The starting design is a 92-residue helical minibinder that lays its second helix across a PIN domain protein, with its first helix touching one edge of the site. All structures and binding effects described here are inferred by computation, not observed in experiments.

Target sequence: MAEVPDTTEALVLDTNIALDLFVFEDPATESLRAALAGGQWIATTAMREELVRVLAYPQIARRLTAQTRPAQAVLDAFDRCTRLVAEAPKAAYTCKDPDDQKFIDLAAAHRATLVSKDDAVLCMAKRLARVGVHVCREWSPSHVD

Starting design: QFEEYMEEFREMWRELRRQARRGDDRLYIKFMRRLARAMGEEYEEERRRRRRRRRRRRRRRLEELEEIVANFPNFETEEDFMAAIEDFFRRQ

The two are predicted to dock like this:
Amino acid sequence: MAEVPDTTEALVLDTNIALDLFVFEDPATESLRAALAGGQWIATTAMREELVRVLAYPQIARRLTAQTRPAQAVLDAFDRCTRLVAEAPKAAYTCKDPDDQKFIDLAAAHRATLVSKDDAVLCMAKRLARVGVHVCREWSPSHVD
Amino acid sequence: QFEEYMEEFREMWRELRRQARRGDDRLYIKFMRRLARAMGEEYEEERRRRRRRRRRRRRRRLEELEEIVANFPNFETEEDFMAAIEDFFRRQ
């Protein structure tokens, strides 16, 4: 019946959400951690490359040093928590922010939940729902019925 | 501390200017806005813990800090940028 198992829904997280998890440790991401353990978080090489670049920004790197947390530890956590998948074809809808397009494309290809706080993504919620993507600002554990 | 945050924003300005000269500052701004928000949240929380202050309306105030960073090209000099940042933090 369902193409996706009842308890495993694919998740796509933009880079700021990854930072919320591993750098800023935003309390709003606590519920997302259950999904990390379940293997729901999918990513592509391009997304990992963006994270690598962002962690090298001097301001981010300095914050990591102050936390006694090397950038490699963040990348190791990313790699443990994600399942690496192939790049997706361009989705039917185009984001105003071209840096966010890859997340939309992947979510559409996998009919995933896309977690993002970017208004350019959030404003597309109804359109993305038509192609199977659930867009949300904050993720909560599913009480799937 | 106030002075530590001011130094962070001064360094952020210098890097924003470098990124703008290379023509690829849009992605950098996105993440510096998030960092600025984190610094604003931390500063407010530190003051609350030390003083046990009333709760504050935070969302719109932190958006102001993000917008100072996002609109950095509106400032001609480091001094003008830092004046806006200092004004925000002193109003806390």
């Amino acid at each position: 019946m369902a193409e996706v198992p009842d308890t495993t829904e694919a998740l796509v997280l933009d880079t700021n959400i990854a930072l919320d998890l591993f750098v800023f440790e935003d309390p709003a991401t606590e519920s997302l951690r259950a999904a990390l353990a379940g293997g729901q978080w999918i990513a592509t090489t391009a997304m990992r490359e963006e994270l690598v670049r962002v962690l090298a920004y001097p301001q981010i790197a300095r914050r990591l040093t102050a936390q006694t947390r090397p950038a490699q530890a963040v990348l190791d956590a990313f790699d443990r928590c994600t399942r690496l998948v192939a790049e997706a074809p361009k989705a039917a809808y185009t984001c105003k922010d071209p840096d966010d397009q890859k997340f939309i494309d992947l979510a559409a290809a996998h009919r995933a939940t896309l977690v993002s706080k970017d208004d350019a993504v959030l404003c597309m919620a109804k359109r993305l729902a038509r192609v199977g993507v659930h867009v949300c600002r904050e993720w909560s554990p599913s009480h799937v019925d | 501390q106030f002075e530590e945050y001011m130094e962070e924003f001064r360094e952020m300005w210098r890097e924003l200017r470098r990124q703008a000269r290379r023509g690829d500052d849009r992605l950098y701004i996105k993440f510096m806005r998030r960092l600025a928000r984190a610094m604003g949240e931390e500063y407010e929380e530190e003051r609350r813990r030390r003083r046990r202050r009333r709760r504050r309306r935070r969302r719109r105030r932190l958006e102001e800090l993000e917008e100072i960073v996002a609109n950095f090209p509106n400032f001609e000099t480091e001094e003008d940028f830092m004046a806006a940042i200092e004004d925000f933090f002193r109003r806390q």

In the middle of the interface, binder F31 sits among target T15, N16, L19, V54 and Y57. On one side, binder R26, K30 and R34 form salt bridges with target aspartates. On the other, binder E8, E11 and E42 pair with target R62 or R63. Binder Y28, M32, L35 and A38 cover the surface from target Y57 and Q59 to F24. Every change below is made in the binder.

The first mutant combines L27W and F31H, and it scores far below the starting design. L27 originally rests against target E50 and D99, while F31 fills the central pocket. The mutant cannot be placed reliably, so its contacts are unknown. Tryptophan may be too bulky, or histidine too polar for a pocket lined by target L19 and V54.

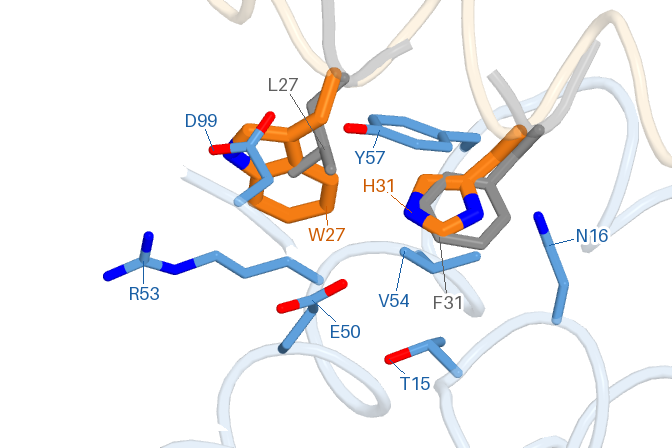
F31H and L27W, with old side chains in gray, new ones in orange and target residues, including E50, V54, Y57 and D99, in blue. Here and below, any dashes link polar atoms that lie close in one sampled model; some don't hold up in repeat predictions, and the text doesn't count them.

Pairing E15D with A38I gives a large predicted loss. In the starting design, E15 lies against target P58 and Q59, and A38 against target F24. No dependable model of the new complex emerges, so the shorter acid and the larger hydrophobic group both remain suspects.

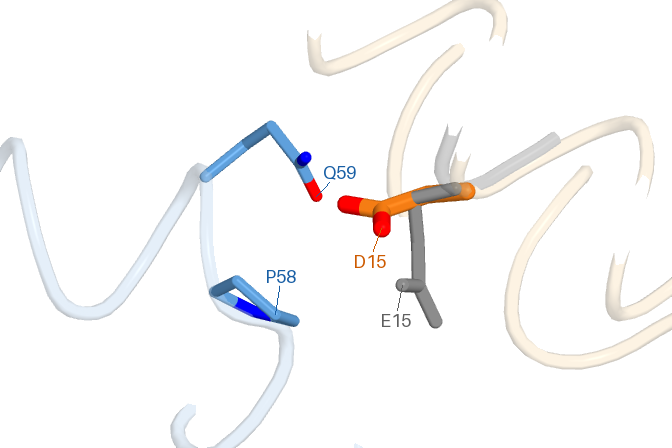
E15D beside target P58 and Q59, with the mutant laid onto the earlier design's pose.

K30N scores below the starting design. The lysine forms salt bridges with target D97, D100 and D118, whereas the short, neutral asparagine only grazes target N16. Because this change comes alone, it is good evidence that a positive charge reaching into the acidic cluster helps predicted binding.

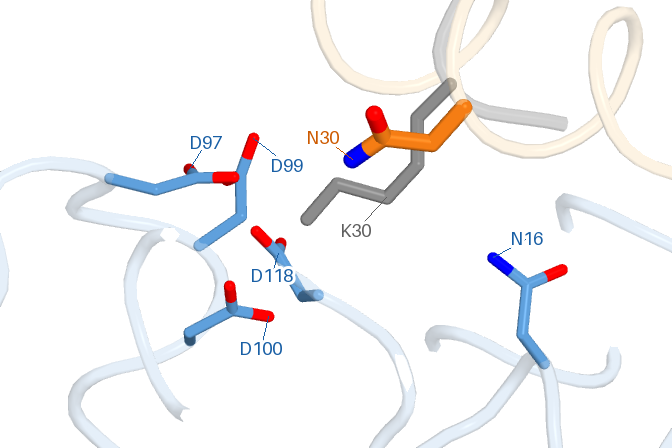
K30N with target N16, D97, D99, D100 and D118.

M12S with E42Y brings a predicted loss. M12 only brushes target Q59, but E42 forms a salt bridge with target R63, and neither replacement holds a lasting contact. The binder also shifts, breaking the bridges from its E8 to target R62 and from its R26 to target D97 and D99. Local changes can thus cost contacts across the interface.

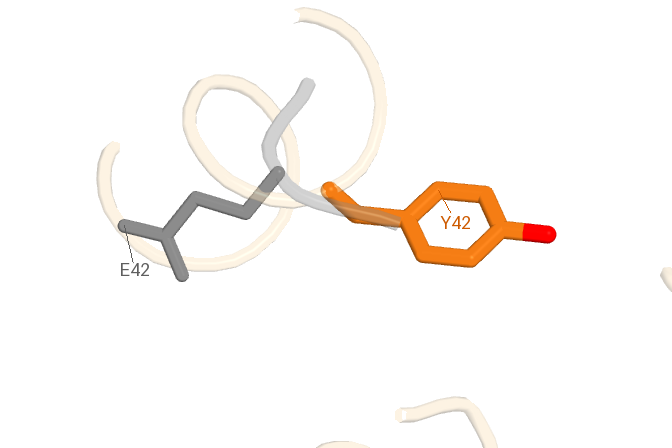
E42Y, with the old binder laid onto the new pose and no target residue close enough to draw.

L35Q scores about level with the starting design. Leucine fits against target F24, Q59 and R63; glutamine instead hydrogen-bonds to R63, and binder E11 loses its bridge to target R62. The new polar contact may roughly repay what is given up. The change is not kept.

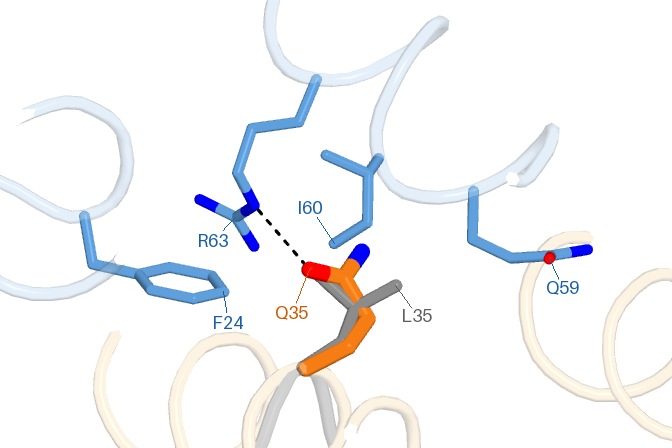
L35Q among target F24, Q59, I60 and R63.

D25A yields a predicted gain, making this mutant the best design so far. Neither side chain at this position in the second helix contacts the target steadily, so contacts do not explain the result. Alanine may stabilize the helix, or it may help to remove a negative charge from a segment that faces target aspartates.

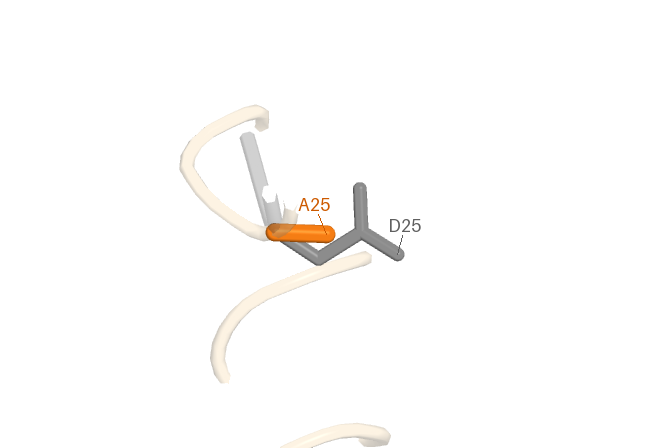
D25A, with no target residue near enough to show.

Adding E15L, L35A and R59Q produces a large predicted loss against the D25A design. The original residues meet the target in different places: E15 at P58 and Q59, L35 at F24, Q59 and R63, and R59 near the like-charged R137. The mutant has no trustworthy placement. Any relief from repulsion is presumably outweighed by damage elsewhere.

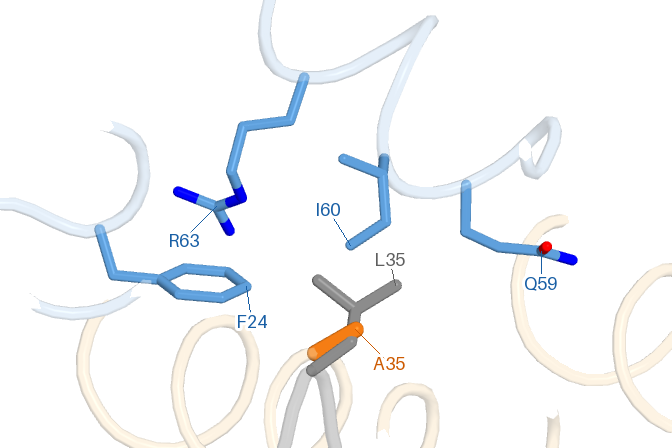
L35A with target F24, Q59, I60 and R63.

F89Y leaves the prediction essentially unchanged and is not carried forward. The position lies in the binder's fourth helix, where neither ring engages the target, so the added hydroxyl appears to matter little.

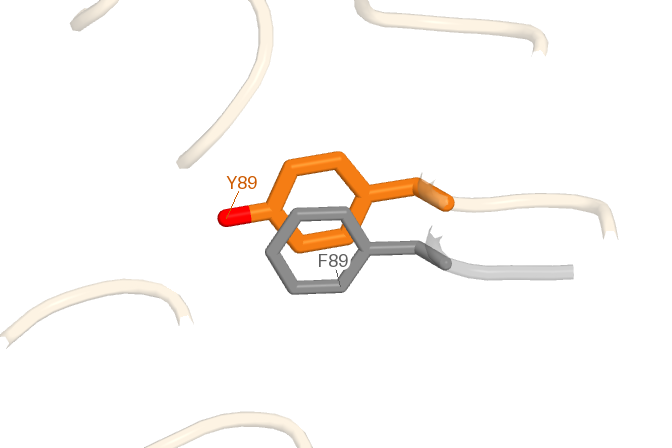
F89Y, with no target residue within drawing range.

The mutant carrying E15S and A38M scores far below the best design so far. Serine may not reach target P58 and Q59 as glutamate does, and methionine may crowd target F24 where alanine fits. Without a reliable structure, both explanations are conjecture.

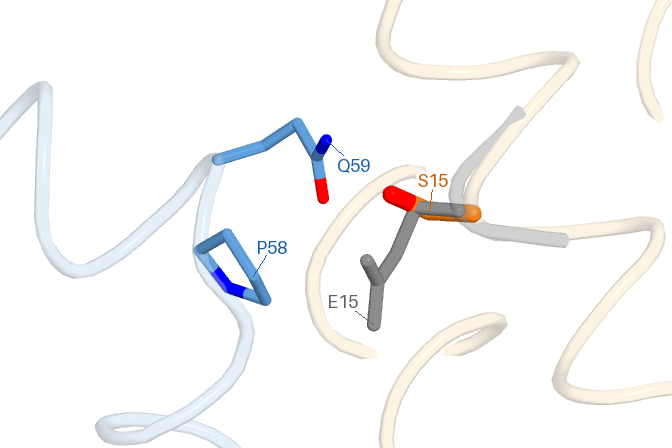
E15S near target P58 and Q59, with the mutant superimposed on the earlier design's pose.

Together, A38V, R53F and P73D score above the best design so far, and all three are kept alongside D25A. Valine, like alanine, lies against target F24 and could offer the ring a little more nonpolar surface. Binder positions 53 and 73 have no persistent target contact before or after, while binder R34 now approaches the like-charged target K117. Valine is the easiest change to rationalize, but its share of the gain is unknown.

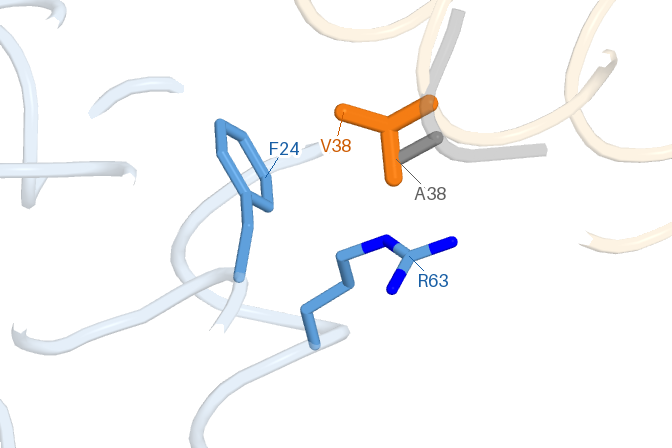
A38V next to target F24 and R63.

A large predicted loss follows from F31Y with V38E. Tyrosine keeps the pocket contacts of phenylalanine and adds a hydrogen bond to target E50, and glutamate still touches target F24. However, binder R34 loses its salt bridge to target D26. A carboxylate is a poor partner for a nonpolar ring, and burying a hydroxyl also has a cost, so either change could be responsible. An extra hydrogen bond does not guarantee a better prediction.

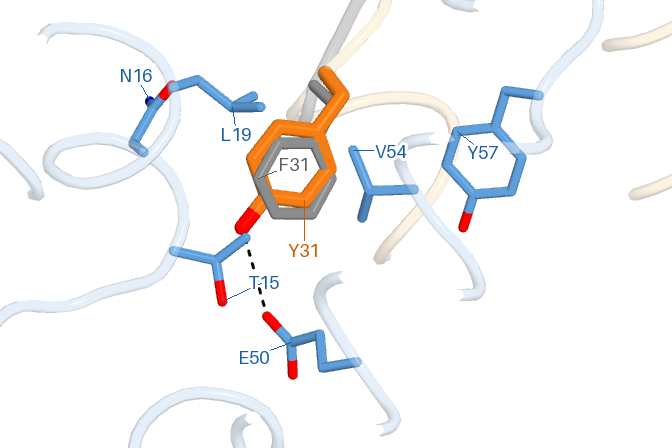
F31Y among target T15, N16, L19, E50, V54 and Y57.

With E8W, E15Q and R26Y, the binder scores far below the best design so far. Tryptophan spreads over target Q59, R62 and R63 but gives up the salt bridge to R62, and glutamine settles against target P58. Tyrosine merely skims target D99, where arginine bridges D97 and D99 and leans on P98. The added packing seems a poor trade for the lost charge pairs.

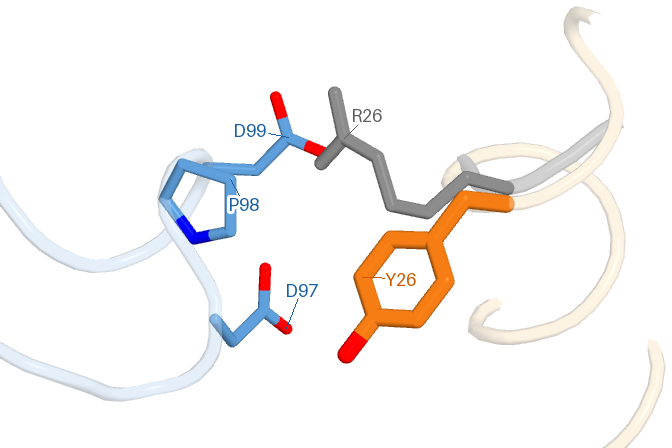
R26Y beside target D97, P98 and D99.

Combining F31L, L35A and R59E gives a predicted loss. Leucine stays in the central pocket but no longer reaches target T15, and alanine retains only a faint touch on target F24. R59E removes a positive charge near target R137. Binder M12 gains contact with target Q59, and binder L27 exchanges target D99 for V54, yet these adjustments apparently cannot offset the smaller side chains at the center.

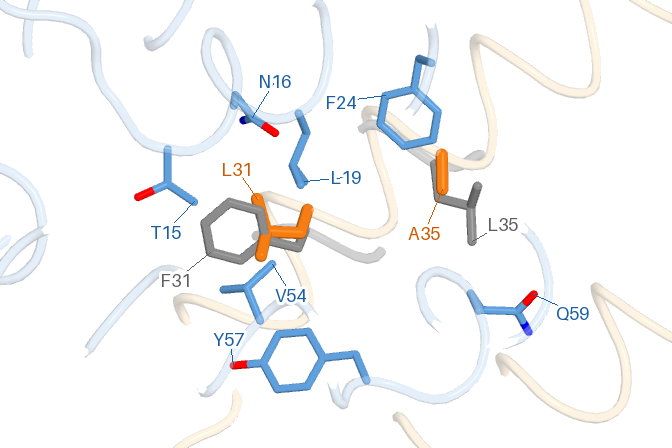
F31L and L35A with target T15, N16, L19, F24, V54, Y57 and Q59.

The E15A, K30E and E42V mutant scores far below the best design so far and has no dependable bound arrangement. E15 has only a light hold on target P58 and Q59 by this stage, so the other changes look more damaging. K30E would face target D97, D100 and D118 with their own charge, and E42V removes the bridge to target R63.

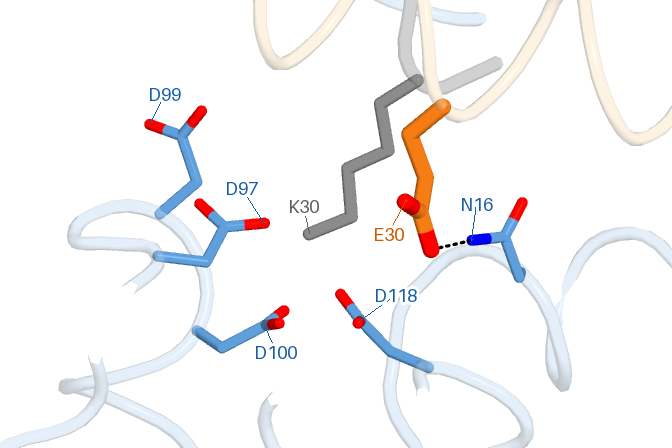
K30E with target N16, D97, D99, D100 and D118.

For Y28T plus K30Y, the result is a large predicted loss. Y28 normally lies against target Y57 and hydrogen-bonds to target Q59, and threonine is probably too short to do both. Tyrosine at position 30 lacks the charge that suits the aspartate cluster. The mutant's placement is too uncertain to check either idea.

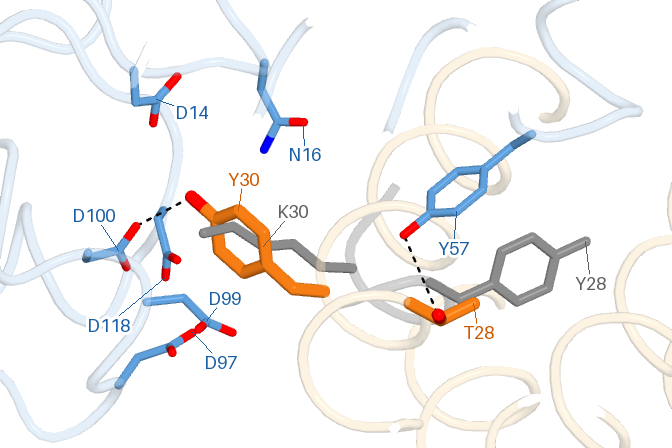
K30Y and Y28T with target residues including Y57, D97, D100 and D118.

L27R with R51G brings a predicted gain, and both changes join the best design so far. Leucine sets a nonpolar side chain against the acidic target E50 and D99; arginine forms a salt bridge with D99, although it also comes near target R53. Better charge matching is a plausible cause. Binder position 51, in a loop, holds no target contact in either form, but an indirect contribution cannot be excluded.

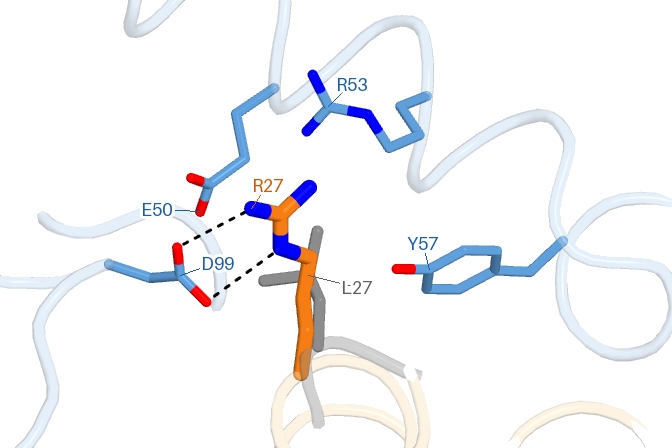
L27R among target E50, R53, Y57 and D99.

D80E makes no appreciable difference to the prediction and is left out. It preserves the charge at a fourth-helix position where neither residue is in regular contact with the target.

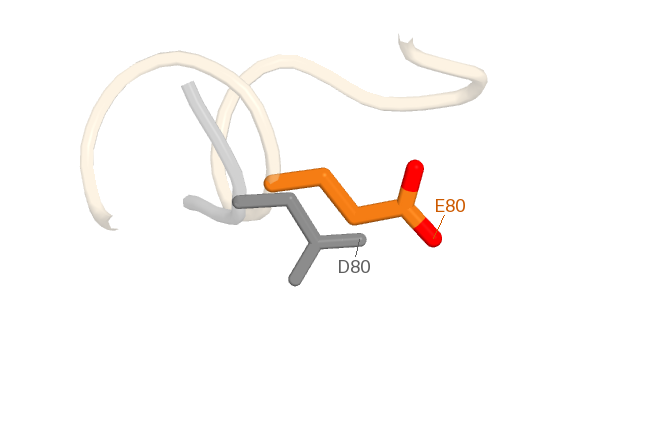
D80E, with no target residue close enough to appear.

The combination of E11D, E15D and E42K scores below the best design so far. Both aspartates form salt bridges with target R62, where the glutamates make only glancing contact. Binder E8 switches from target R62 to R63, and binder R27 gains a bridge to target E50. Lysine at position 42, however, turns an attraction to target R63 into a repulsion, which may outweigh the new pairs. Aspartate's weaker preference for helices could also contribute.

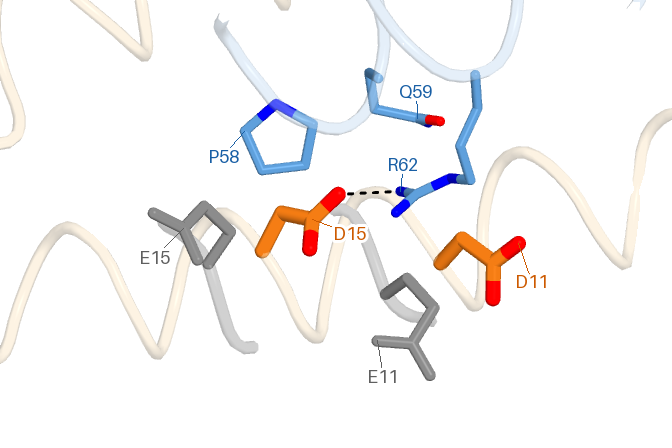
E15D and E11D near target P58, Q59 and R62.

The best design overall carries D25A, L27R, A38V, R51G, R53F and P73D. It scores far above the starting design, and its interface is predicted with confidence.

Final design: QFEEYMEEFREMWRELRRQARRGDARRYIKFMRRLARVMGEEYEEERRRRGRFRRRRRRRRLEELEEIVANFDNFETEEDFMAAIEDFFRRQ

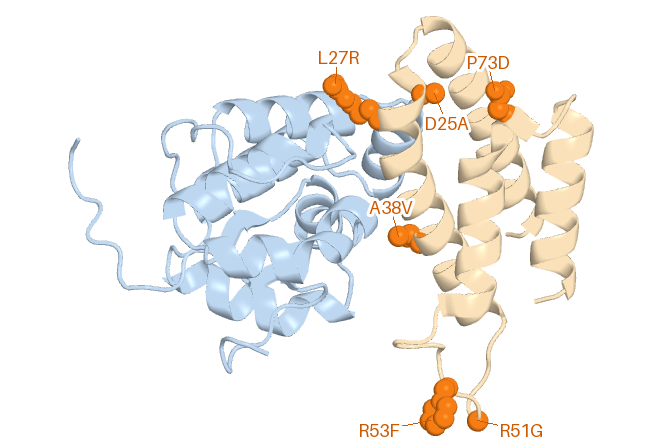
The final complex, with the target in pale blue, the binder in pale orange and side chains that differ from the start as orange spheres.

Against this target, the predictions favor a helix with a nonpolar center and flanks that complement the local charge. Binder F31 fills the pocket by target L19, V54 and Y57, supported by binder Y28 and M32 around target Q59. Histidine, tyrosine and leucine at position 31 appear only in losing mutants, though always with other changes. Position 35 accepts leucine or glutamine, while alanine accompanies losses. Facing target F24, position 38 appears to suit small nonpolar alanine or valine; mutants containing isoleucine, methionine or glutamate there fare much worse.

Toward the target's aspartates, the predictions favor long, positive side chains at binder positions 26, 27, 30 and 34, with the most direct evidence for K30. Toward target R62 and R63, they favor keeping binder E8 and E42. Binder E15 is also safest left alone, since every mutant that alters it scores lower, although none isolates it. The main things to avoid are removing or reversing the matched charges and shrinking the central side chains, even when new contacts appear elsewhere.